A phenylalanine on a strand of the YokE-like PH domain-containing protein from Pseudoleptotrichia goodfellowii offers a binder both a backbone to pair with and an aromatic ring to cover. A 90-residue minibinder meets this target with three helices and a long loop. All structures and binding outcomes here are computed predictions, and none has been measured in an experiment.

Target: MNSDRNNEQDESIIKFFEENNIIYEKNYLFVMGFVKVEPMDYFIRAITFRFMPLHYIVLFEKDEIKFYGFKSFKFHPNPELIIKKSEIAEIKLTNNNFLGKLKIFTKSSEEKIKTYDFKVIVGNRKWTKENLEYLRNSEWSSKMI

Starting binder: MLKELRKELREFLKPYFDDDDDDYFPNYFGRPDFVSPFDDEEDVKAFAKLYEVAEKVLNELYYDGKITAKEYDLEMAVAFNLFELYLALQ

Modelled complex:
């Protein structure tokens, strides 16, 4: 049941790329990041709810990594985050049985954001395991630790 | 008590998911800081189990027509925030 929907997810991602004239190979992953949100004022537990989970399709192009938002089963064609390869000092890309890690360390000390930390949604997605292998054998491997 | 906490979380989070405009998500604080609220291996393993269960349950509800896509996102966010609270109480 979930494996069928995971295959449908890959098909929907490919449809999104093709509809928007985005060139792709096996160079994309489904990831989740956490973003701080405004704290609530009146409950002590509100302080611990300051993280919003956000999903993205991350695409490793030749010279940059683009993050396309995914919300309410819809992909957004304008990337919310673009990180240029020249700005990247190193990438940590790991997978385990259910969740991987994508951590991008940037070179610029002038930026307020030095590290981008995402969880890679692997689960039972065969396409994700294939794409992780593809990326580790790509030109992006020179940035990987 | 847990039911009331879930209700308050849902009300707090709902505005982030009720927006019908074409933007994916408001760019909070301009350039977002993507941080990991947990990196410990056991916490990551526990979170992975939560994600798998939540996805399975919410997928079933969504594809059966019992919840909307927005409700799916909201319930997922509520579950993750409850998990983070659980970690904080350890």
């Amino acid at each position: 049941m979930n494996s069928d929907r995971n295959n449908e997810q890959d098909e929907s991602i490919i449809k999104f790329f093709e509809e928007n004239n985005i060139i792709y190979e096996k160079n994309y992953l489904f990831v989740m990041g956490f973003v701080k949100v405004e704290p609530m004022d009146y409950f002590i537990r509100a302080i611990t709810f300051r993280f919003m989970p956000l999903h993205y399709i991350v695409l490793f192009e030749k010279d940059e990594i683009k993050f396309y938002g995914f919300k309410s089963f819809k992909f957004h064609p304008n990337p919310e985050l673009i990180i240029k390869k020249s700005e990247i000092a190193e990438i940590k890309l790991t997978n385990n049985n259910f969740l991987g890690k994508l951590k991008i360390f940037t070179k610029s000390s002038e930026e307020k954001i030095k590290t981008y930390d995402f969880k890679v949604i692997v689960g039972n997605r065969k396409w994700t395991k294939e794409n992780l292998e593809y990326l580790r054998n790509s030109e992006w491997s020179s940035k990987m630790i | 008590m847990l039911k009331e906490l879930r209700k308050e979380l849902r009300e707090f989070l709902k505005p982030y998911f009720d927006d019908d405009d074409d933007d994916y998500f408001p760019n909070y604080f301009g350039r977002p800081d993507f941080v990991s609220p947990f990196d410990d291996e056991e916490d990551v393993k526990a979170f992975a189990k939560l994600y798998e269960v939540a996805e399975k349950v919410l997928n079933e509800l969504y594809y059966d027509g019992k919840i909307t896509a927005k409700e799916y996102d909201l319930e997922m966010a509520v579950a993750f925030n409850l998990f983070e609270l659980y970690l904080a109480l350890q």

That phenylalanine is target F34. Binder V35 pairs with its backbone, while binder P37, F38 and F47 gather around it. Each trial alters the template, the best design so far, which at first is the starting binder.

In trial 1, the loop substitution F29L is predicted to bind worse. The phenylalanine has no steady partner, whereas the leucine reaches target Y56, F67, L81 and F118. The binder shifts, however, and its F12 and Y16 leave target V37. The new hydrophobic patch may not repay this loss along helix 1.

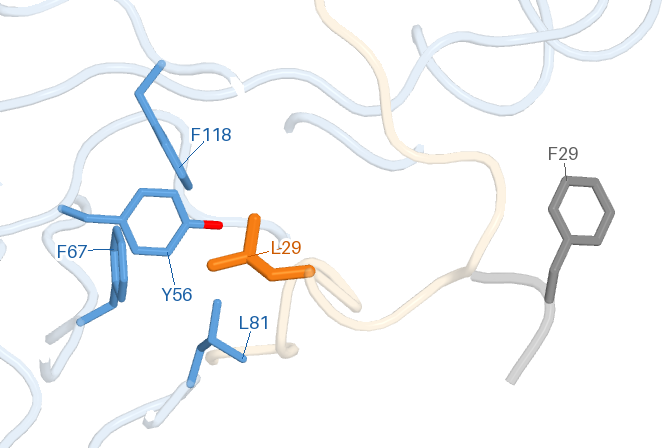
F29L by target Y56, F67, L81 and F118, with the old binder laid onto the new pose (old side chain gray, new orange, target residues blue). Throughout, dashed lines are the polar contacts of just the one model drawn; the text goes by what most predictions agree on, which may be fewer bonds.

Trial 2, Y28N, leaves predicted binding about the same, and the template stands. Neither side chain at this loop position keeps contact with the target, which probably explains why an amide can replace a ring.

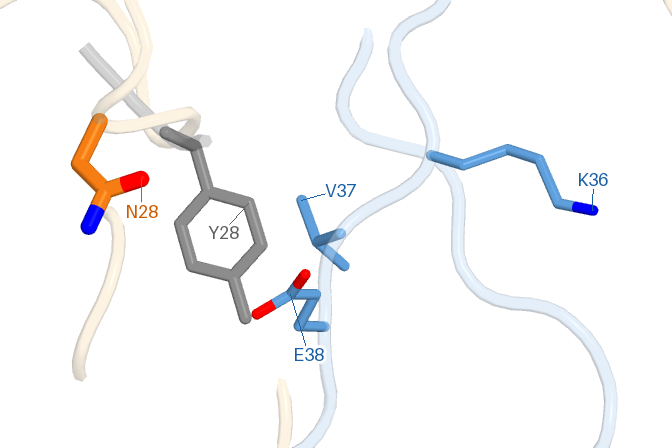
Y28N with target K36, V37 and E38.

Trial 3 combines L13F/F25Y, and the calculation favors the pair. On helix 1, L13 only grazes target M52, while F13 rests against target F51, a suitable aromatic partner. In the loop, F25 lies on target L54, but Y25 merely brushes target E80, and binder Y24 takes over L54. Neither substitution can be credited alone, and both enter the template.

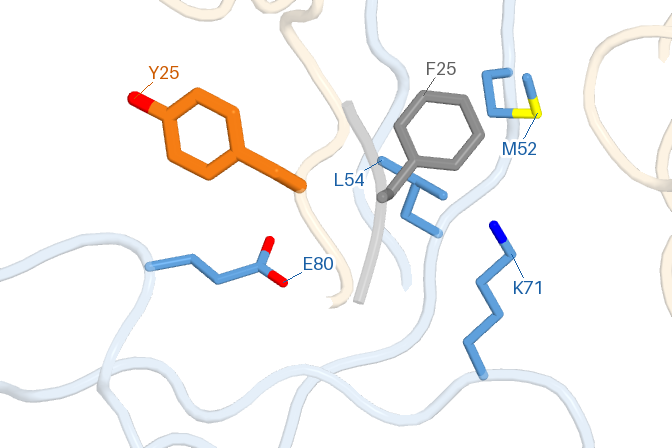
F25Y with target M52, L54, K71 and E80.

With F13W, trial 4 is predicted to bind worse. Tryptophan keeps target F51 and adds V37 and M52, but the neighboring binder F12 loses target V37 and E38. The larger ring seems to gain its contacts at its neighbor's expense.

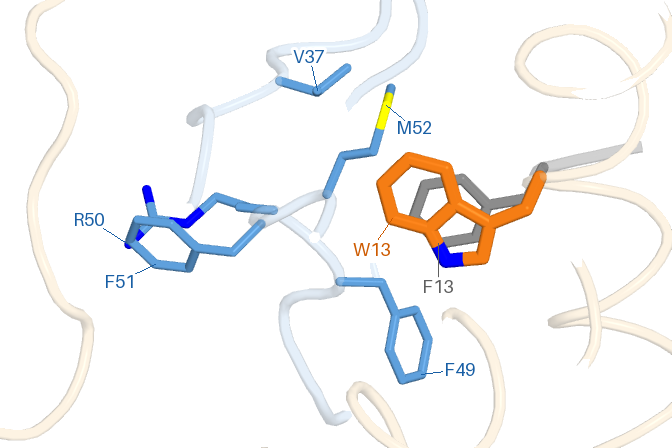
F13W among target V37, F49, R50, F51 and M52.

The calculation favors V44D in trial 5. Valine on helix 2 scarcely reaches target L99 and K119. Aspartate lies against L99, hydrogen bonds to target N96 and forms a salt bridge with target K101. A carboxylate plausibly suits this polar edge of a hydrophobic patch, and D44 is carried forward.

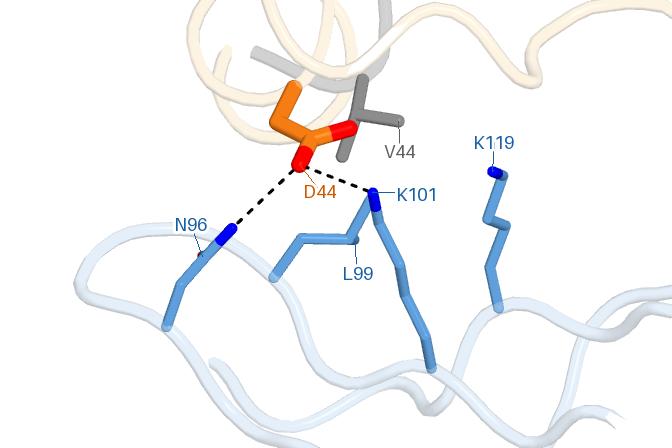
V44D with target N96, L99, K101 and K119.

Trial 6, A69G on helix 3, is predicted to bind better. Alanine sits against target S72 and F73, which glycine hardly touches. The binder repositions, and on helix 1 its F12 gains target I47 and F49 while its F13 gains target R50. Removing a methyl group may therefore allow a better fit far away. G69 joins the template.

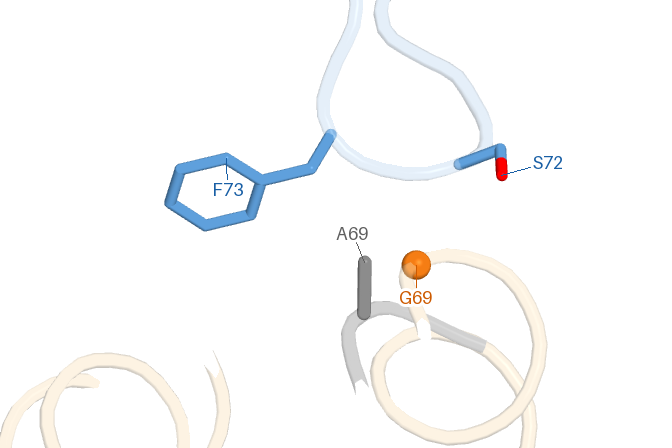
A69G beside target S72 and F73.

In trial 7, G69Y is predicted to bind far worse. Tyrosine restores packing against target S72 and F73, but binder F12 loses target I47 and F49, and binder P15 loses target M40. Both alanine and tyrosine make more local contact than glycine yet fare worse, suggesting that a side chain here obstructs the preferred seating.

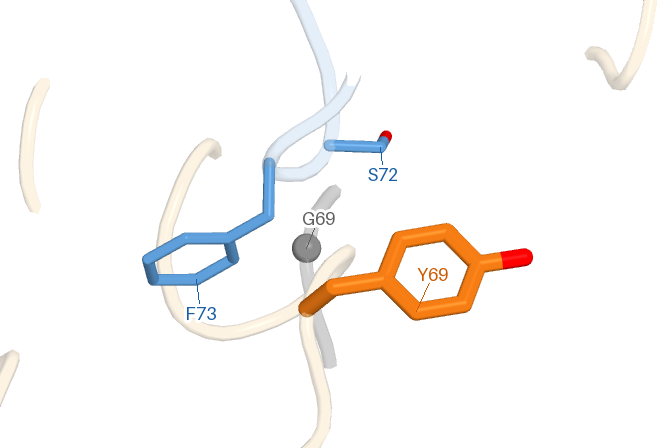
G69Y beside target S72 and F73.

Trial 8 makes F12I, which the calculation disfavors. The phenylalanine spans target V37, E38, P39, I47, F49 and R50, of which isoleucine retains only I47. Nearby, binder P15 and Y16 lose target M40. A shorter, branched side chain apparently cannot cover the same surface.

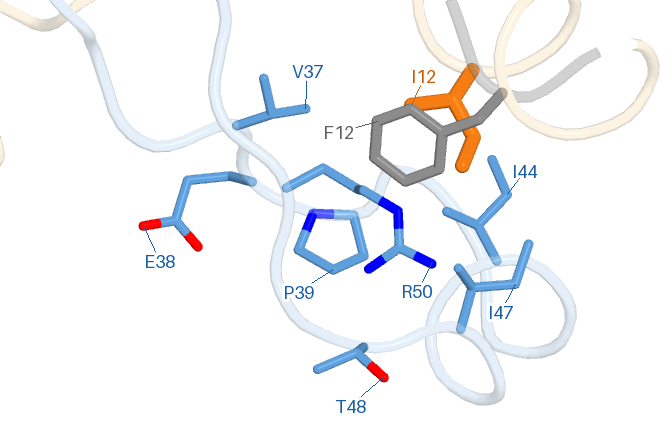
F12I with target V37, E38, P39, I47 and R50.

The loop substitution S36R, in trial 9, is predicted to bind worse. Serine and arginine both lie against target D117, and no salt bridge appears despite the opposite charges. Meanwhile, binder L9 and F13 lose target R50. The local contacts do not explain the result, and the cost may lie on helix 1.

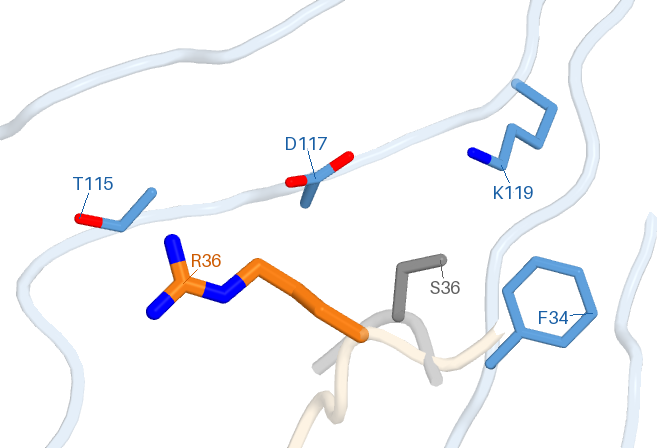
S36R with target F34, T115, D117 and K119.

Trial 10, F12L, is disfavored by the calculation. Leucine holds target V37 and R50 but gives up E38, P39, I47 and F49. Since isoleucine also falls short, hydrophobicity alone seems insufficient at position 12, where the breadth of the ring probably matters.

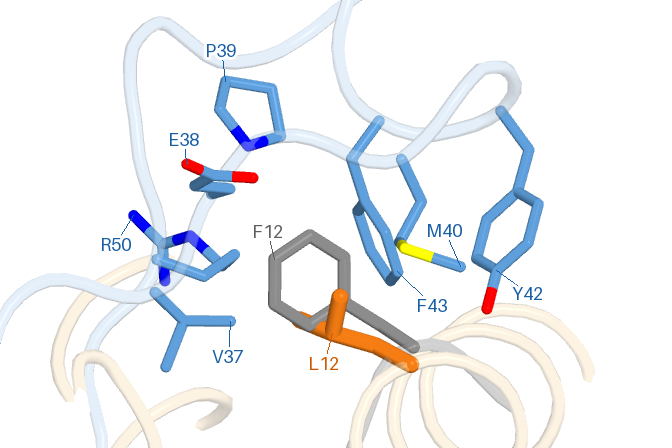
F12L with target V37, E38, P39, M40 and R50.

For F47H in trial 11, predicted binding is far worse. From helix 2, phenylalanine contacts target F34, L99 and K119, whereas histidine only skims L99. The smaller, more polar ring is likely a poor match for a surface of aromatic and aliphatic carbon, to which even a lysine can contribute its long stem.

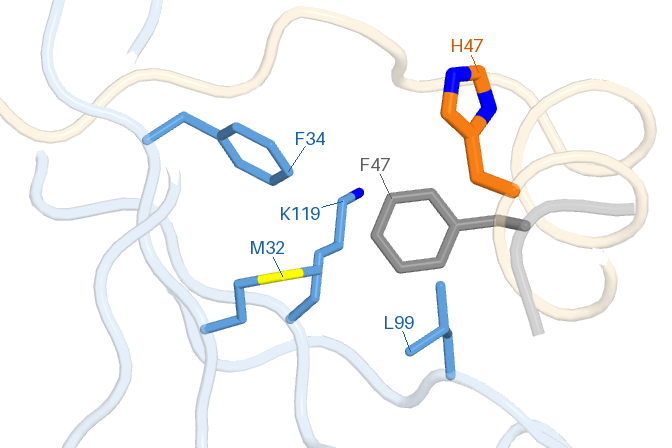
F47H with target M32, F34, L99 and K119.

Trial 12 joins Y25F/G69A and is predicted to bind far worse. Binder Y25 leans on target K71, and F25 extends this to target G69, F70, F75 and H76. Binder A69 again meets target S72 and F73, while binder L9 loses target R50 and binder F12 loses target I47. The result agrees with the earlier preference for glycine, although the share due to each substitution is unknown.

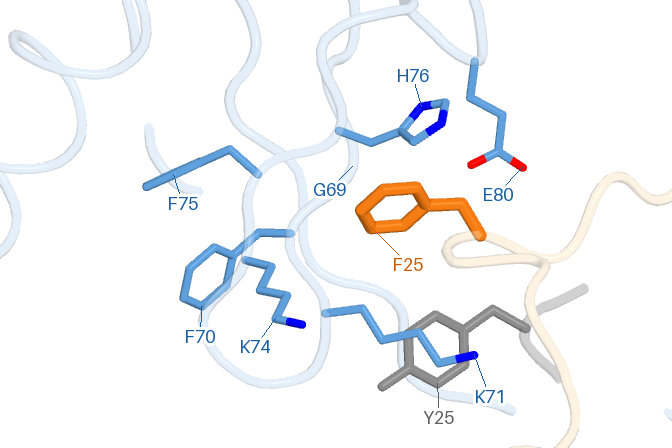
Y25F by target G69, F70, K71, F75 and H76, with the old binder laid onto the new pose.

The calculation strongly disfavors L9K in trial 13. Leucine on helix 1 nestles against target I47 and R50. Lysine instead touches target F49 and hydrogen bonds to the backbone of target T48, while binder F12 loses target E38, I47 and R50. A positive charge near R50 may disturb the packing that L9 and F12 share.

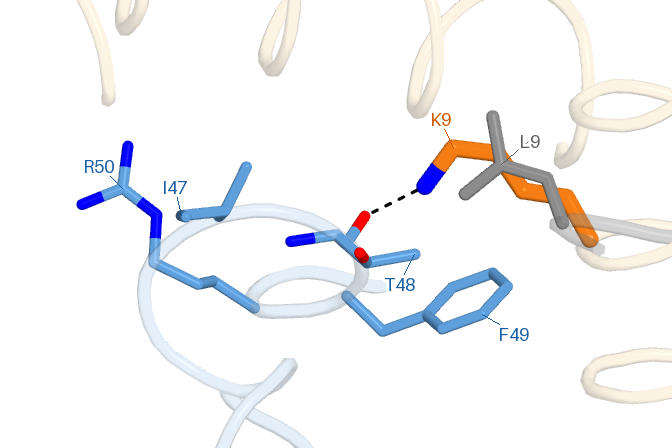
L9K with target I47, T48, F49 and R50.

In trial 14, R31D/K45I is predicted to bind worse. Binder R31, in the loop, touches target L81, forms a salt bridge with E87 and makes hydrogen bonds with I82 and K114. Binder K45, on helix 2, lies against target F98. Neither replacement keeps a steady contact. Charge reversal near E87 and the loss at F98 are both possible causes, which this trial cannot separate.

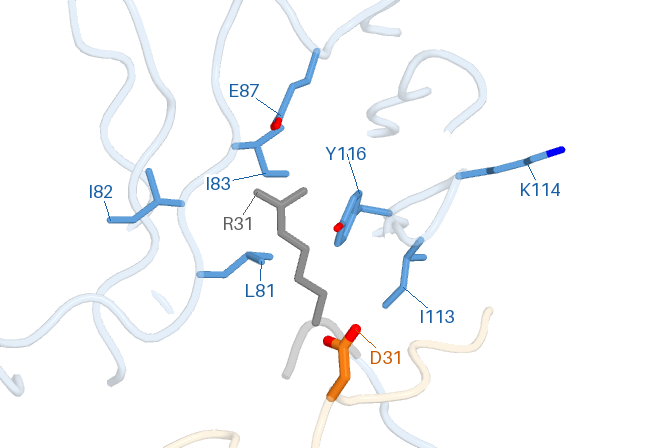
R31D with target L81, I82, E87 and K114.

Trial 15 makes K70Y on helix 3, and the calculation disfavors it. The backbone of K70 hydrogen bonds to target S72, whereas Y70 makes only glancing contact there. Because the lost bond belongs to the main chain, the ring may act by altering how the helix sits.

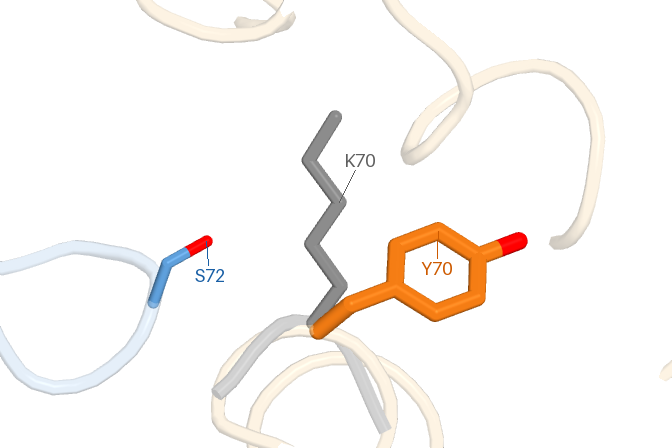
K70Y beside target S72.

With R31K in trial 16, predicted binding is essentially unchanged, and the template keeps arginine. Lysine holds none of the contacts with target L81, I82, E87 and K114, so these appear dispensable. The penalty for R31D/K45I thus more likely comes from the negative charge, from K45I, or from both.

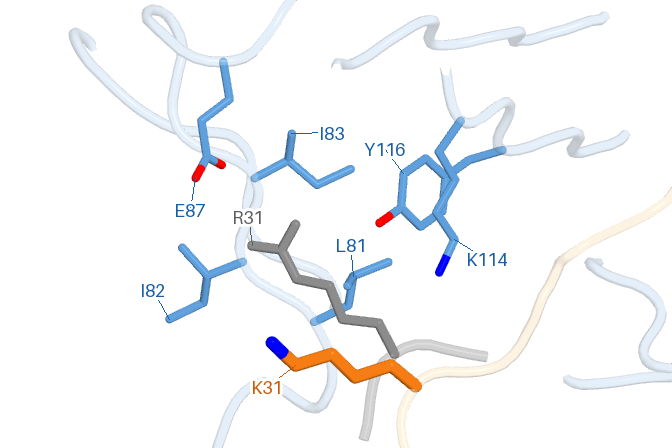
R31K with target L81, I82, E87 and K114.

The best design carries L13F/F25Y/V44D/A69G. It is predicted to bind far better than the starting binder, and its interface is modelled with confidence.

Final binder: MLKELRKELREFFKPYFDDDDDDYYPNYFGRPDFVSPFDDEEDDKAFAKLYEVAEKVLNELYYDGKITGKEYDLEMAVAFNLFELYLALQ

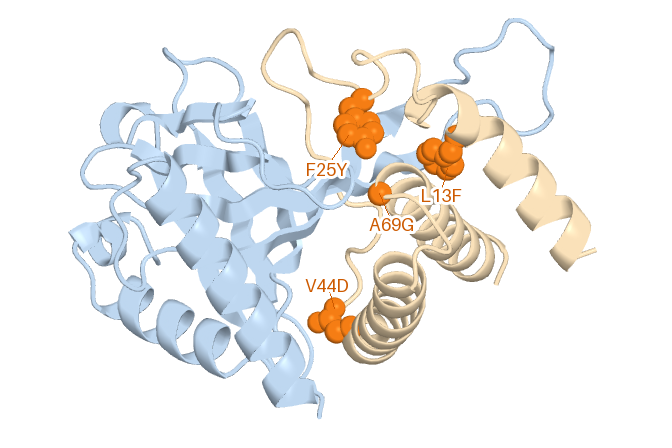
The final complex, with the target pale blue, the binder pale orange and the side chains that differ from the start as orange spheres.

Against this target, the predictions favor a closely fitted hydrophobic face on helix 1. Leucine at binder position 9 and phenylalanines at 12 and 13 cover target V37, I47 and F49 through M52. Lysine at 9, aliphatic replacements at 12 and tryptophan at 13 are disfavored. On helix 2, the predictions favor phenylalanine over histidine at 47, against target F34 and L99, and aspartate at 44, which keeps its hydrogen bond to target N96 in the final model, though not its salt bridge.

Other modelled contacts go untested by substitution. Binder F34 and V35 pair with the backbones of target D117 and F34, binder Y51 and F80 cover target M32, and binder E55 and E84 form salt bridges with target R125 and R50.

Beside target S72 and F73, the predictions favor glycine at binder position 69 and disfavor tyrosine at either 69 or 70. Across the site, they advise against substitutions that add local contacts while loosening helix 1 from the target.